Student: Which surface of the target does this antibody Fv cover? The target is a transcriptional regulator from Streptomycetaceae, possibly a single domain of it.

Target sequence: MPVYSSLTHALAAALVDVLWFIEGSEDEQMDPDDAVKALEGVAHLVSKLSGDQRSELIGLLGAMAEAESDPARREFLEGFPEGFGLIDEAV

Starting heavy and light chains: VH: QVQLVQSGAEVKKPGASVKVSCKASGYTFTSSFINWVRQAPGQGLEWMGWIDPGNGIADYAQKVQGRVTMTADTSTSTAYMDLRSLRSDDTAVYYCARLSVSGNPDDPDVWGQGTTVTVSS VL: DIVMTQTPLSLSVTPGQPASISCKSSQSVLKVRGHILLYWYLQKPGQPPQLLIYEASKRYSGVPDRFSGSGSGTDFTLKISRVEAEDVGIYYCMQFRLLLSTFGQGTKVEIK

A model of the two together, with the target as the first chain:
């Protein structure tokens, strides 16, 4: 019985886990320049998604946020679309 | 110590191309992006794009998209900016830069000395 | 597209007097792991830009304590408590988001 509804959902969940780990690491554990390169590198790639692909990912992130019990991780998920360039709504 | 040393001044005619080099030393070349920033006479700083020497991927400001190619040669630790179809308004000083995120003295913000490119008929 | 707007564009200051430069962003400036990616640069005549302030408020190595930065979100300020002759040049704010850097228009500071 699959845990995720799709391969895309599974990969998005895996990506979020890795990015959350980087976000939560300390400067002594991970150089801020390296952390910015990794996080912004993903943001750059996902900012190139088509409108349909962006909508799909935003939907998956929303579902993950609603199911998330940790307030800090839920906030990370809720801020992900704006922080990673999926939303261009600010004019 | 971290250094970026650029190639010398260029005088070009409209329609030509220019390739500016930026030789890095004092750090692991593949660990940081090289940004390119230009400044027309009497004007402000204009970011042009970056190259990631680690994987060869680059991206460019919309204004120069289609006319610029940024590359890196890891064997010589040298980044290049190639601007084609030159126009008179491409006359500028061109800088390469290793921009610091954390302000750490061991990982400094470093700019090349600048390369003057003059485009005139 | 993020736009960085500086005011004033030109500033003529009596030596020893304070100066203040505003930088306003069209969108909230990026914060990564608590690090605000907003920077101030000084370009002295004939020189490449040099970093003064990182993370909106932190002085880069070797920068005198008469320079201070403040702000968050979209509104940022650089202050020079007492302008000296060596402070003459053009001041730029810069932000970094989605691997894109954007400079403000610059503020020319000169001694009158």
């Amino acid at each position: 019985m699959p845990v995720y509804s799709s391969l895309t959902h599974a990969l998005a969940a895996a990506l979020v886990d890795v990015l959350w780990f980087i976000e939560g690491s300390e400067d002594e554990q991970m150089d801020p320049d390296d952390a910015v390169k990794a996080l912004e590198g993903v943001a750059h790639l996902v900012s190139k998604l088509s409108g349909d692909q962006r909508s799909e990912l935003i939907g998956l992130l929303g579902a993950m946020a609603e199911a998330e019990s940790d307030p800090a991780r839920r906030e990370f998920l809720e801020g992900f679309p704006e922080g990673f360039g999926l939303i261009d709504e600010a004019v | 110590q971290v250094q970026l040393v650029q190639s010398g001044a260029e005088v070009k005619k409209p329609g030509a191309s220019v390739k500016v080099s930026c030789k890095a030393s004092g750090y692991t070349f593949t660990s940081s992006f090289i940004n390119w920033v230009r400044q027309a006479p009497g004007q402000g700083l204009e970011w042009m794009g970056w190259i990631d020497p680690g994987n060869g991927i680059a991206d460019y400001a919309q204004k120069v998209q289609g006319r610029v190619t940024m590359t890196a040669d890891t064997s010589t630790s040298t980044a290049y900016m190639d601007l084609r179809s030159l126009r008179s308004d491409d006359t500028a000083v061109y800088y390469c830069a290793r921009l610091s995120v954390s302000g750490n003295p061991d990982d400094p913000d470093v700019w090349g000395q600048g390369t003057t490119v003059t485009v005139s008929s | 597209d993020i736009v960085m707007t500086q005011t004033p564009l030109s500033l003529s200051v009596t030596p020893g007097q304070p100066a203040s430069i505003s930088c306003k962003s069209s969108q909230s400036v990026l914060k990564v792991r608590g690090h605000i990616l907003l920077y101030w640069y000084l370009q002295k005549p004939g020189q490449p830009p040099q970093l003064l302030i990182y993370e909106a408020s932190k002085r880069y190595s070797g920068v005198p304590d008469r320079f201070s930065g403040s702000g968050s979100g979209t509104d940022f300020t650089l202050k020079i408590s007492r302008v000296e002759a060596e402070d003459v040049g053009i001041y730029y704010c810069m932000q970094f988001r989605l691997l894109l850097s954007t400079f403000g228009q610059g503020t020319k500071v000169e001694i009158k």

Tutor: It covers a mostly helical stretch from Pro32 to Lys48, the acidic loop before it, and a patch near Gly85. The structures and binding effects here are all inferred by computation, not observed. Numbering runs sequentially along each chain. Binder residues are marked heavy or light, and unmarked residues are the target's.

Student: Each step is compared with the incumbent, the best design so far. What happens with light H35K, Y60F and F96R?

Tutor: Light His35 hydrogen-bonds to Asp27, light Phe96 rests on Val36, and light Tyr60 has no consistent contact. The variant is inferior by the score. It has no reliably predicted binding position, so contacts cannot explain why.

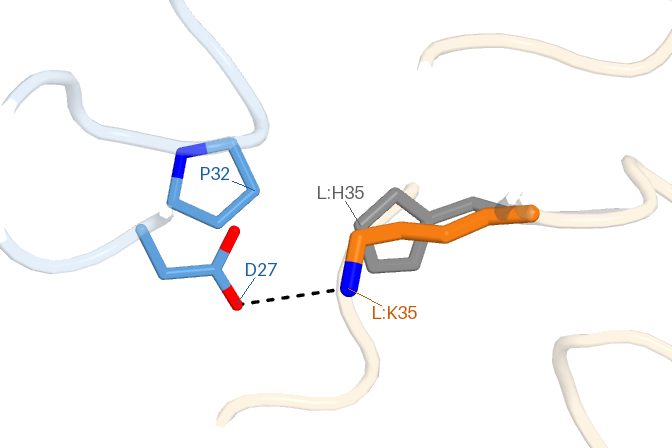
Light H35K beside target Asp27 and Pro32, with the old side chain gray, the new one orange and target residues blue. Only one of the repeated predictions is pictured each time, with dashes for its possible hydrogen bonds; only those that persist from model to model count as bonds in the text.

Student: What about heavy D59N and S102N with light L99N?

Tutor: Heavy Asp59 engages His44 and Lys48, heavy Ser102 meets Pro32 and Asp33, and light Leu99 lies against Glu40 and His44. These changes are expected to hurt. The modelled complex is too uncertain to single out a cause.

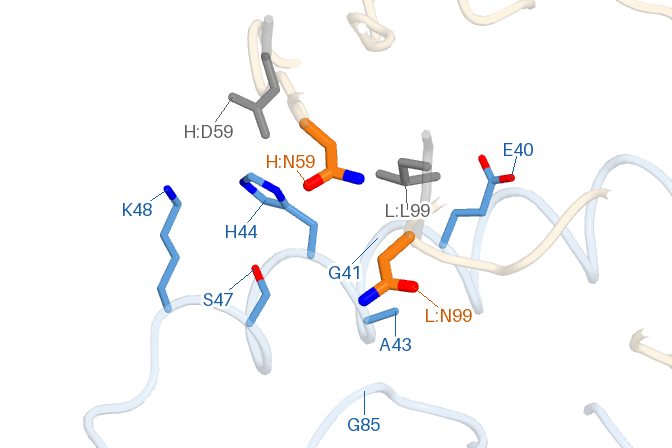
Light L99N and heavy D59N near target Glu40, His44 and Lys48.

Student: And light L30F, R33F and L98V?

Tutor: Light Leu30 touches Glu40, and light Leu98 touches Glu40, Ala43 and Gly85. Light Arg33 forms a salt bridge with Asp27 and hydrogen-bonds to the backbone of Ser25 and Met30. This step is far inferior by the score. Its geometry is unreliable, though phenylalanine cannot supply arginine's polar bonds, which may contribute.

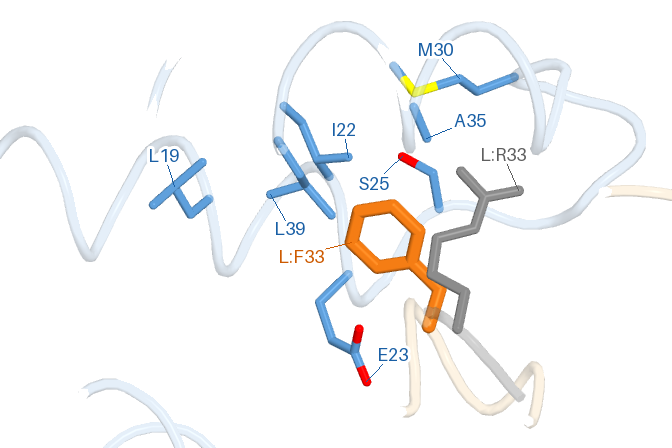
Light R33F among target Glu23, Ser25, Met30 and Ala35.

Student: How does heavy S102N fare with light R33I and H35W?

Tutor: Heavy Ser102 bonds to Asp33 through its backbone, while light Arg33 and His35 both hold Asp27. The combination is expected to hurt. No dependable arrangement emerges, so the loss of Asp27's partners is only a possible reason.

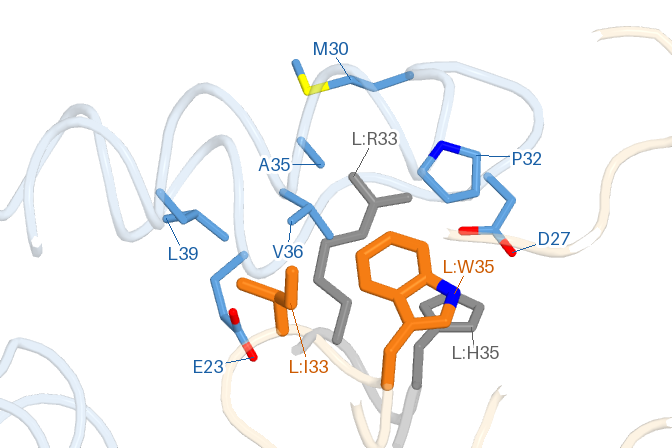
Light R33I and H35W, laid onto the earlier design's pose, near target Glu23, Asp27 and Met30.

Student: Suppose the changes are heavy W50L and V101D with light R33V?

Tutor: Heavy Trp50 leans on His44, heavy Val101 on Val36, and light Arg33 reaches the acidic loop. By the score, the variant is inferior, leaving the start as incumbent. Its placement is uncertain, but adding a carboxylate and removing a positive charge plausibly suits this acidic surface poorly.

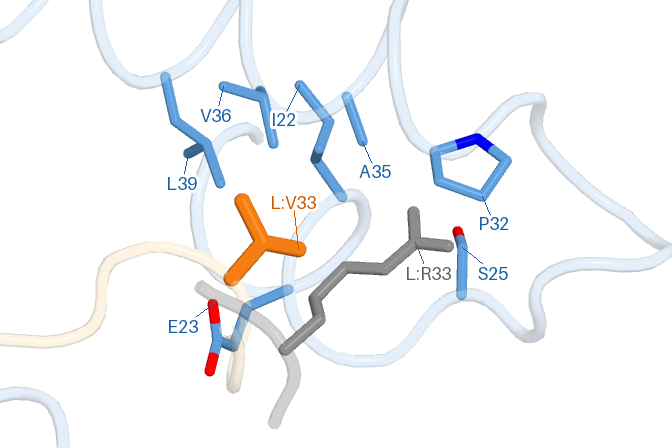
Light R33V near target Glu23, Ser25 and Ala35.

Student: What does heavy I57M do alone?

Tutor: Heavy Ile57, in CDR-H2, makes no lasting contact with the target. The change is expected to help and is carried forward. Methionine only grazes Leu45. Elsewhere, heavy Ser31 gains a backbone hydrogen bond to Lys37 and light Leu37 meets Val36, while heavy Asp52 loses its bridge to Lys37 and heavy Ser102 leaves Pro32. The benefit may come from this resettling, since methionine's own contact explains little.

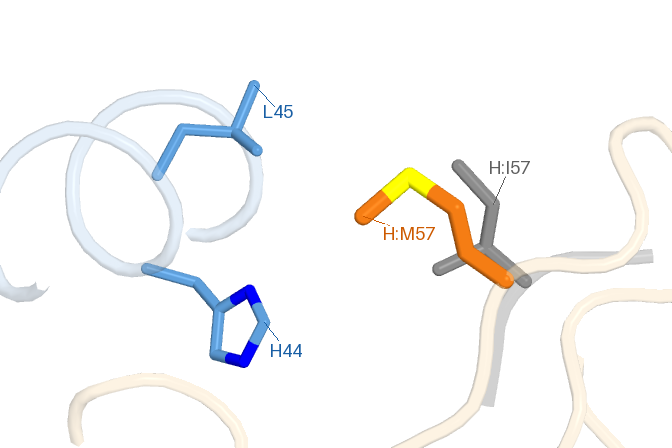
Heavy I57M beside target His44 and Leu45.

Student: What about heavy S100T and D107N with light R97G?

Tutor: In CDR-H3, heavy Ser100 has no regular partner, and heavy Asp107 sits near the similarly charged Asp33. In the incumbent, light Arg97 pairs with Glu89. This step is superior by the score, and all three changes stay. Heavy Asn107 hydrogen-bonds to Asp31 and rests against Asp33, whereas heavy Thr100 and light Gly97 hardly reach the target. Heavy Phe33 and Trp50 now touch Glu40, and heavy Asp52 regains Lys37, although heavy Asp59 loses Lys48. Relief of charge repulsion is a likely contributor, but no change is isolated.

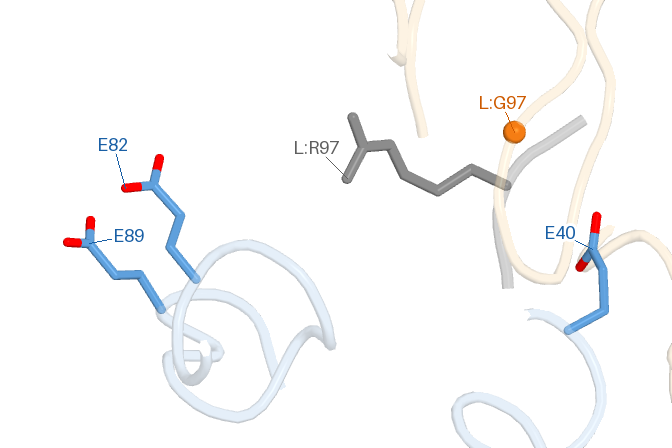
Light R97G with target Glu40, Glu82 and Glu89.

Student: And heavy T30W and W50N with light R33S?

Tutor: Heavy Thr30 skims Lys37, heavy Trp50 lies against Glu40, and light Arg33 holds Ser25, Asp27 and Met30. Together the changes are expected to hurt. Light Ser33 bonds to the backbone of Ile22 and Glu23 but lacks the salt bridge, and both new heavy residues make only faint contact. Lost charge pairing and aromatic packing could each matter.

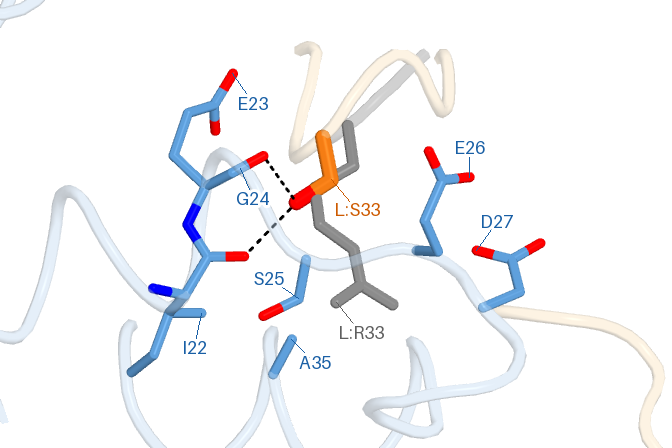
Light R33S near target Ile22, Glu23 and Asp27.

Student: How does light L98F compare?

Tutor: Light Leu98, in CDR-L3, nestles against Leu39, Glu40, Ala43 and Phe84. The variant is about level by the score, so leucine stays. Phenylalanine touches the same residues, suggesting that this largely nonpolar patch accepts a ring without rewarding it.

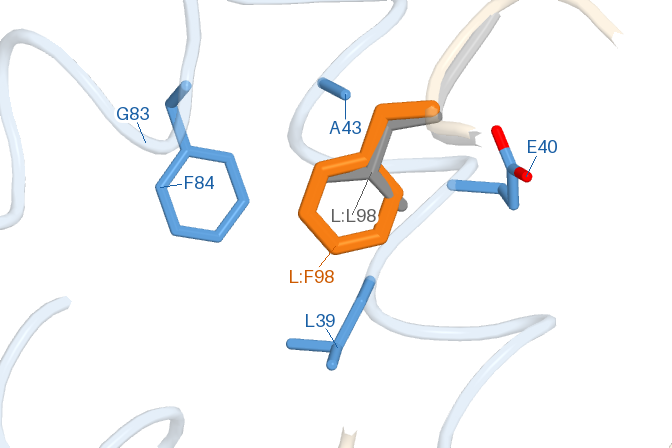
Light L98F against target Leu39, Glu40, Ala43 and Phe84.

Student: And heavy V101A?

Tutor: Heavy Val101 fits against Pro32, Asp33 and Val36, and its backbone bonds to Asp33. Trimming it is expected to hurt. Alanine keeps that bond but no longer reaches Pro32. Valine's extra methyl groups probably supply packing that a new bond from heavy Thr100 to Asp33 cannot replace.

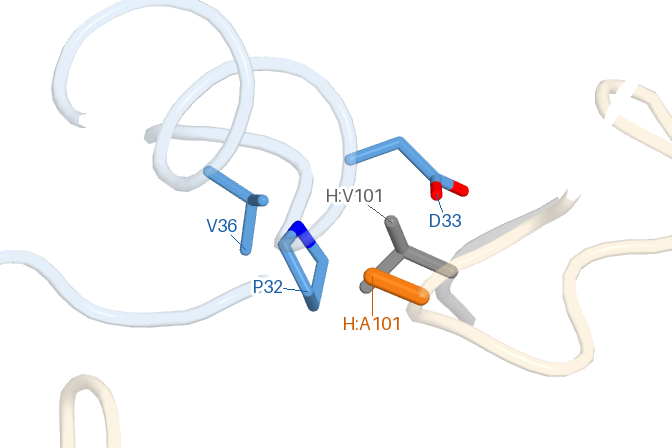
Heavy V101A beside target Pro32, Asp33 and Val36.

Student: What comes of heavy D59N and V101K with light L98K?

Tutor: Heavy Asp59 hydrogen-bonds to His44, heavy Val101 covers Pro32 and Val36, and light Leu98 occupies the Leu39 patch. The result is far inferior by the score. Heavy Lys101 gains a salt bridge to Glu40 but gives up Pro32, light Lys98 puts a charged side chain on the nonpolar patch, and heavy Asn59 scarcely meets His44. Heavy Asp52 and Asn107 also lose their bonds. One new charge pair apparently cannot offset so much disruption.

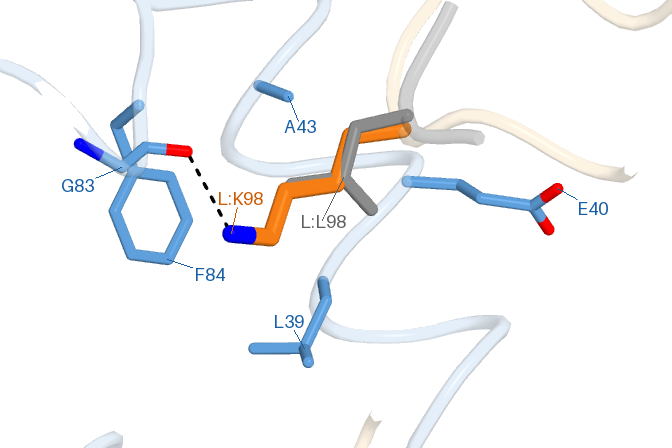
Light L98K with target Leu39, Ala43, Gly83 and Phe84.

Student: What about heavy V101F and N107H with light R33N?

Tutor: Heavy Val101 sits on Pro32, Asp33 and Val36, heavy Asn107 bonds to Asp31, and light Arg33 pairs with Asp27. This step is expected to hurt greatly. Heavy Phe101 misses Pro32 despite its size, heavy His107 drops the Asp31 bond, and light Asn33 makes backbone bonds but no salt bridge. These neighbouring losses may add up.

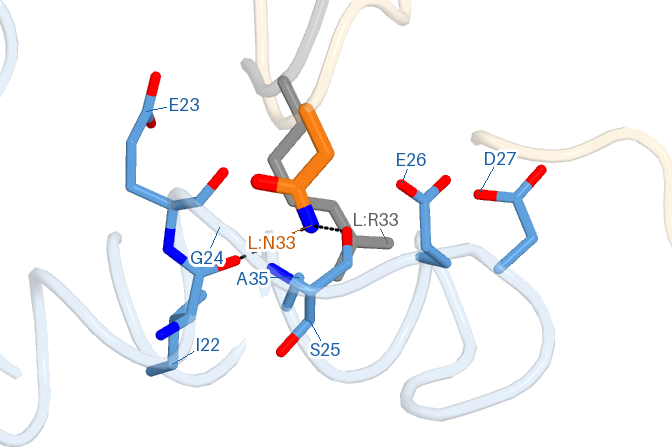
Light R33N near target Ile22, Glu23, Ser25 and Asp27.

Student: How do heavy S31L, F33Y and V101T fare?

Tutor: Heavy Ser31 brushes Lys37, heavy Phe33 lies over Lys37 and Glu40, and heavy Val101 contacts Pro32, Asp33 and Val36. By the score, the trio is inferior. Heavy Tyr33 keeps the ring's contacts, and heavy Leu31 bonds to Lys37 through its backbone. Heavy Thr101 hydrogen-bonds to Asp33 but loses valine's packing, while heavy Asn107 switches from Asp31 to Asp33. Valine's shape may be insufficient without its nonpolar character.

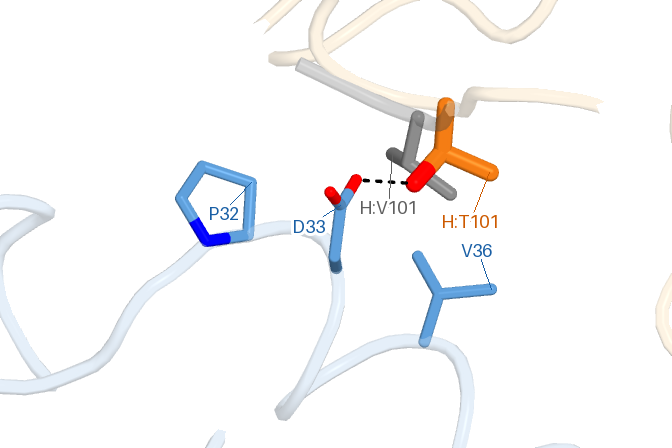
Heavy V101T with target Pro32, Asp33 and Val36.

Student: And heavy T100V and N107V with light V32I?

Tutor: Heavy Thr100 just reaches Asp33, heavy Asn107 engages Asp31 and Asp33, and light Val32 rests on Val36 and Leu39. The changes are expected to hurt. Light Ile32 and heavy Val100 keep similar contacts, but heavy Val107 loses the bond to Asp31. That loss is the likeliest cause, though it is not tested alone.

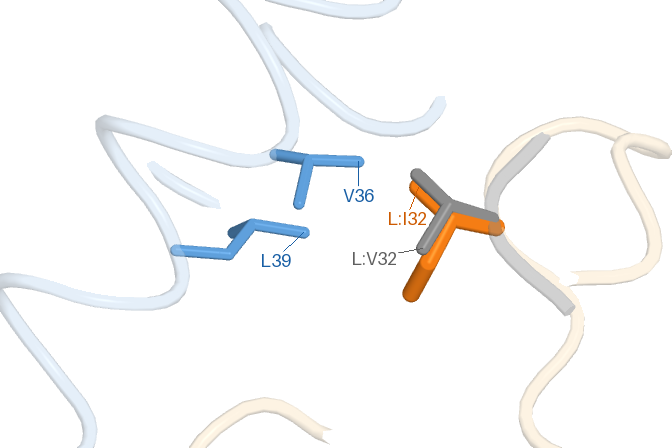
Light V32I against target Val36 and Leu39.

Student: What happens with heavy F33N and D52N plus light S101K?

Tutor: Heavy Phe33 covers Lys37 and Glu40, heavy Asp52 forms a salt bridge with Lys37, and light Ser101 has no stable contact. The variant is superior by the score and becomes the incumbent. Heavy Asn33 hydrogen-bonds to Glu40, and light Lys101 forms a salt bridge with it. Heavy Asn52 nearly lets go of Lys37, which the backbone of heavy Ser31 picks up. Giving Glu40 polar partners from both chains plausibly outweighs the lost bridge, but the credit belongs to the set.

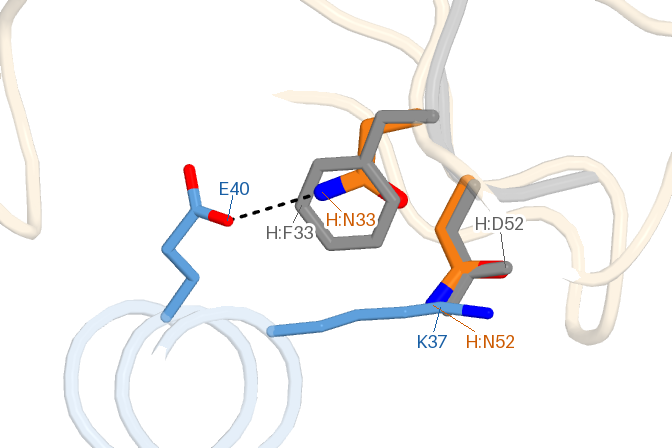
Heavy F33N and D52N beside target Lys37 and Glu40.

Student: What if heavy N33F comes with light H35R and F96R?

Tutor: Heavy Asn33 bonds to Glu40, light His35 meets Asp27 and Pro32, and light Phe96 lies on Val36 and Glu40. This combination is expected to hurt. Light Arg35 pairs with Asp27 and light Arg96 with Glu40, yet the ring's packing on Val36 disappears, as do the bonds from heavy Asn33 to Glu40 and heavy Asn107 to Asp31. Extra salt bridges seem a poor trade for those contacts.

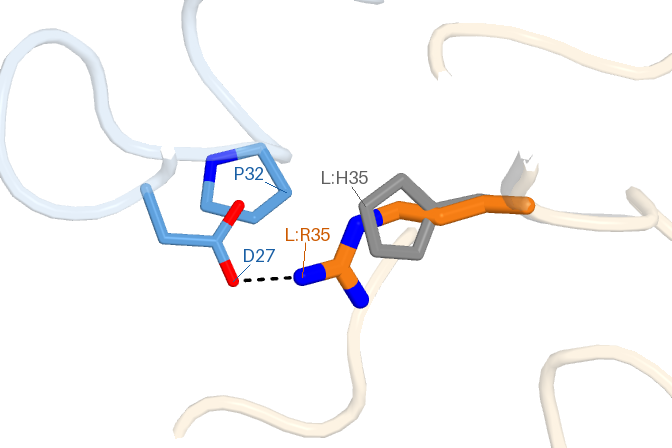
Light H35R beside target Asp27 and Pro32.

Student: What does light R33Y do by itself?

Tutor: Light Arg33 now bonds to the backbone of Ile22, Ser25 and Met30 while pairing with Asp27. Tyrosine is inferior by the score. It lies against Glu23, Ser25 and Ala35 but, of those bonds, retains only the one to Met30. The site probably favors arginine's combination of reach, charge and hydrogen-bond donors, consistent with every other replacement there.

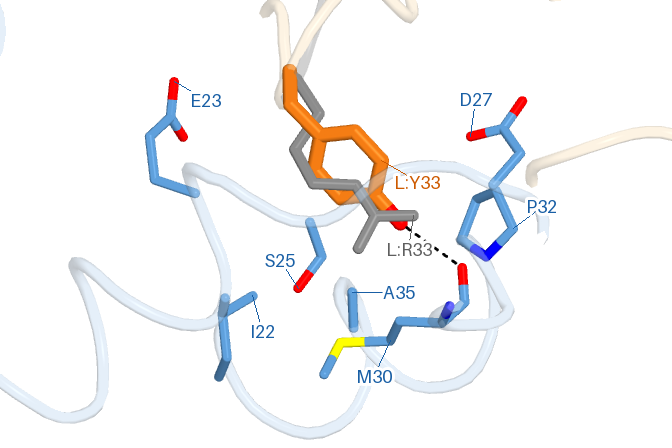
Light R33Y among target Glu23, Ser25, Asp27 and Met30.

Student: And light L99V?

Tutor: Light Leu99 touches Ala43 and Ser47. The change is expected to make little difference, and the incumbent stands. Valine only skirts Ala43, Phe84 and Gly85, and light Leu98 loses Ala43, so that packing appears to contribute little.

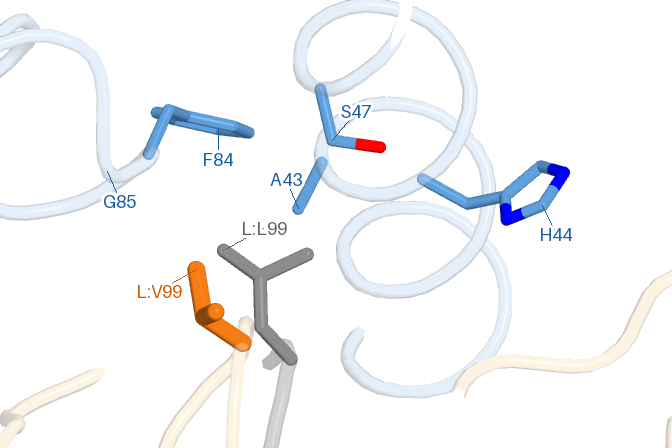
Light L99V near target Ala43, Ser47, Phe84 and Gly85.

Student: Which design is best overall?

Tutor: The incumbent, carrying heavy F33N, D52N, I57M, S100T and D107N with light R97G and S101K. It is far superior to the start by the score, and its interface is confidently predicted.

Its sequences are: VH: QVQLVQSGAEVKKPGASVKVSCKASGYTFTSSNINWVRQAPGQGLEWMGWINPGNGMADYAQKVQGRVTMTADTSTSTAYMDLRSLRSDDTAVYYCARLTVSGNPDNPDVWGQGTTVTVSS VL: DIVMTQTPLSLSVTPGQPASISCKSSQSVLKVRGHILLYWYLQKPGQPPQLLIYEASKRYSGVPDRFSGSGSGTDFTLKISRVEAEDVGIYYCMQFGLLLKTFGQGTKVEIK

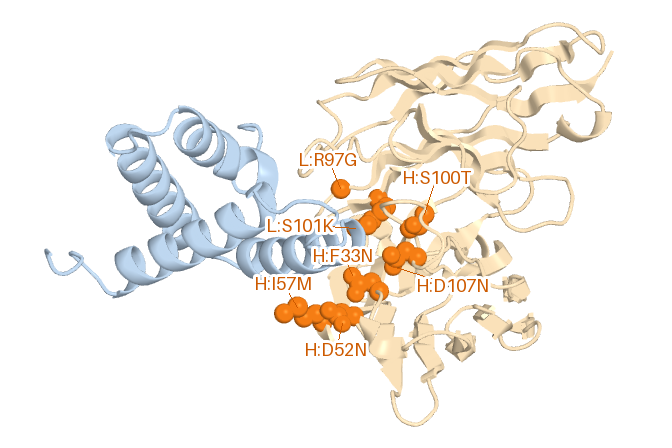
The whole final complex, with the target pale blue, the binder pale orange and side chains that differ from the start as orange spheres.

Student: What does this target want from a binder?

Tutor: The predictions favor well-placed polar partners for its acidic residues around a nonpolar centre. Single changes support arginine at light 33 for the Asp27 loop, valine at heavy 101 against Pro32 and Val36, and methionine at heavy 57 near His44 and Leu45. Grouped changes support, less directly, asparagine at heavy 107 beside Asp31 and Asp33, and asparagine at heavy 33 with lysine at light 101 for Glu40. Light Val32 and Phe96 cover Val36. Light 98 accepts leucine or phenylalanine, and light 99 leucine or valine.

The predictions disfavor a carboxylate facing Asp33, replacing light Arg33, and making heavy 101 smaller or, in the combinations tried, bulkier or polar. Although the surface is acidic, they also argue against adding positive charge at the cost of nonpolar packing.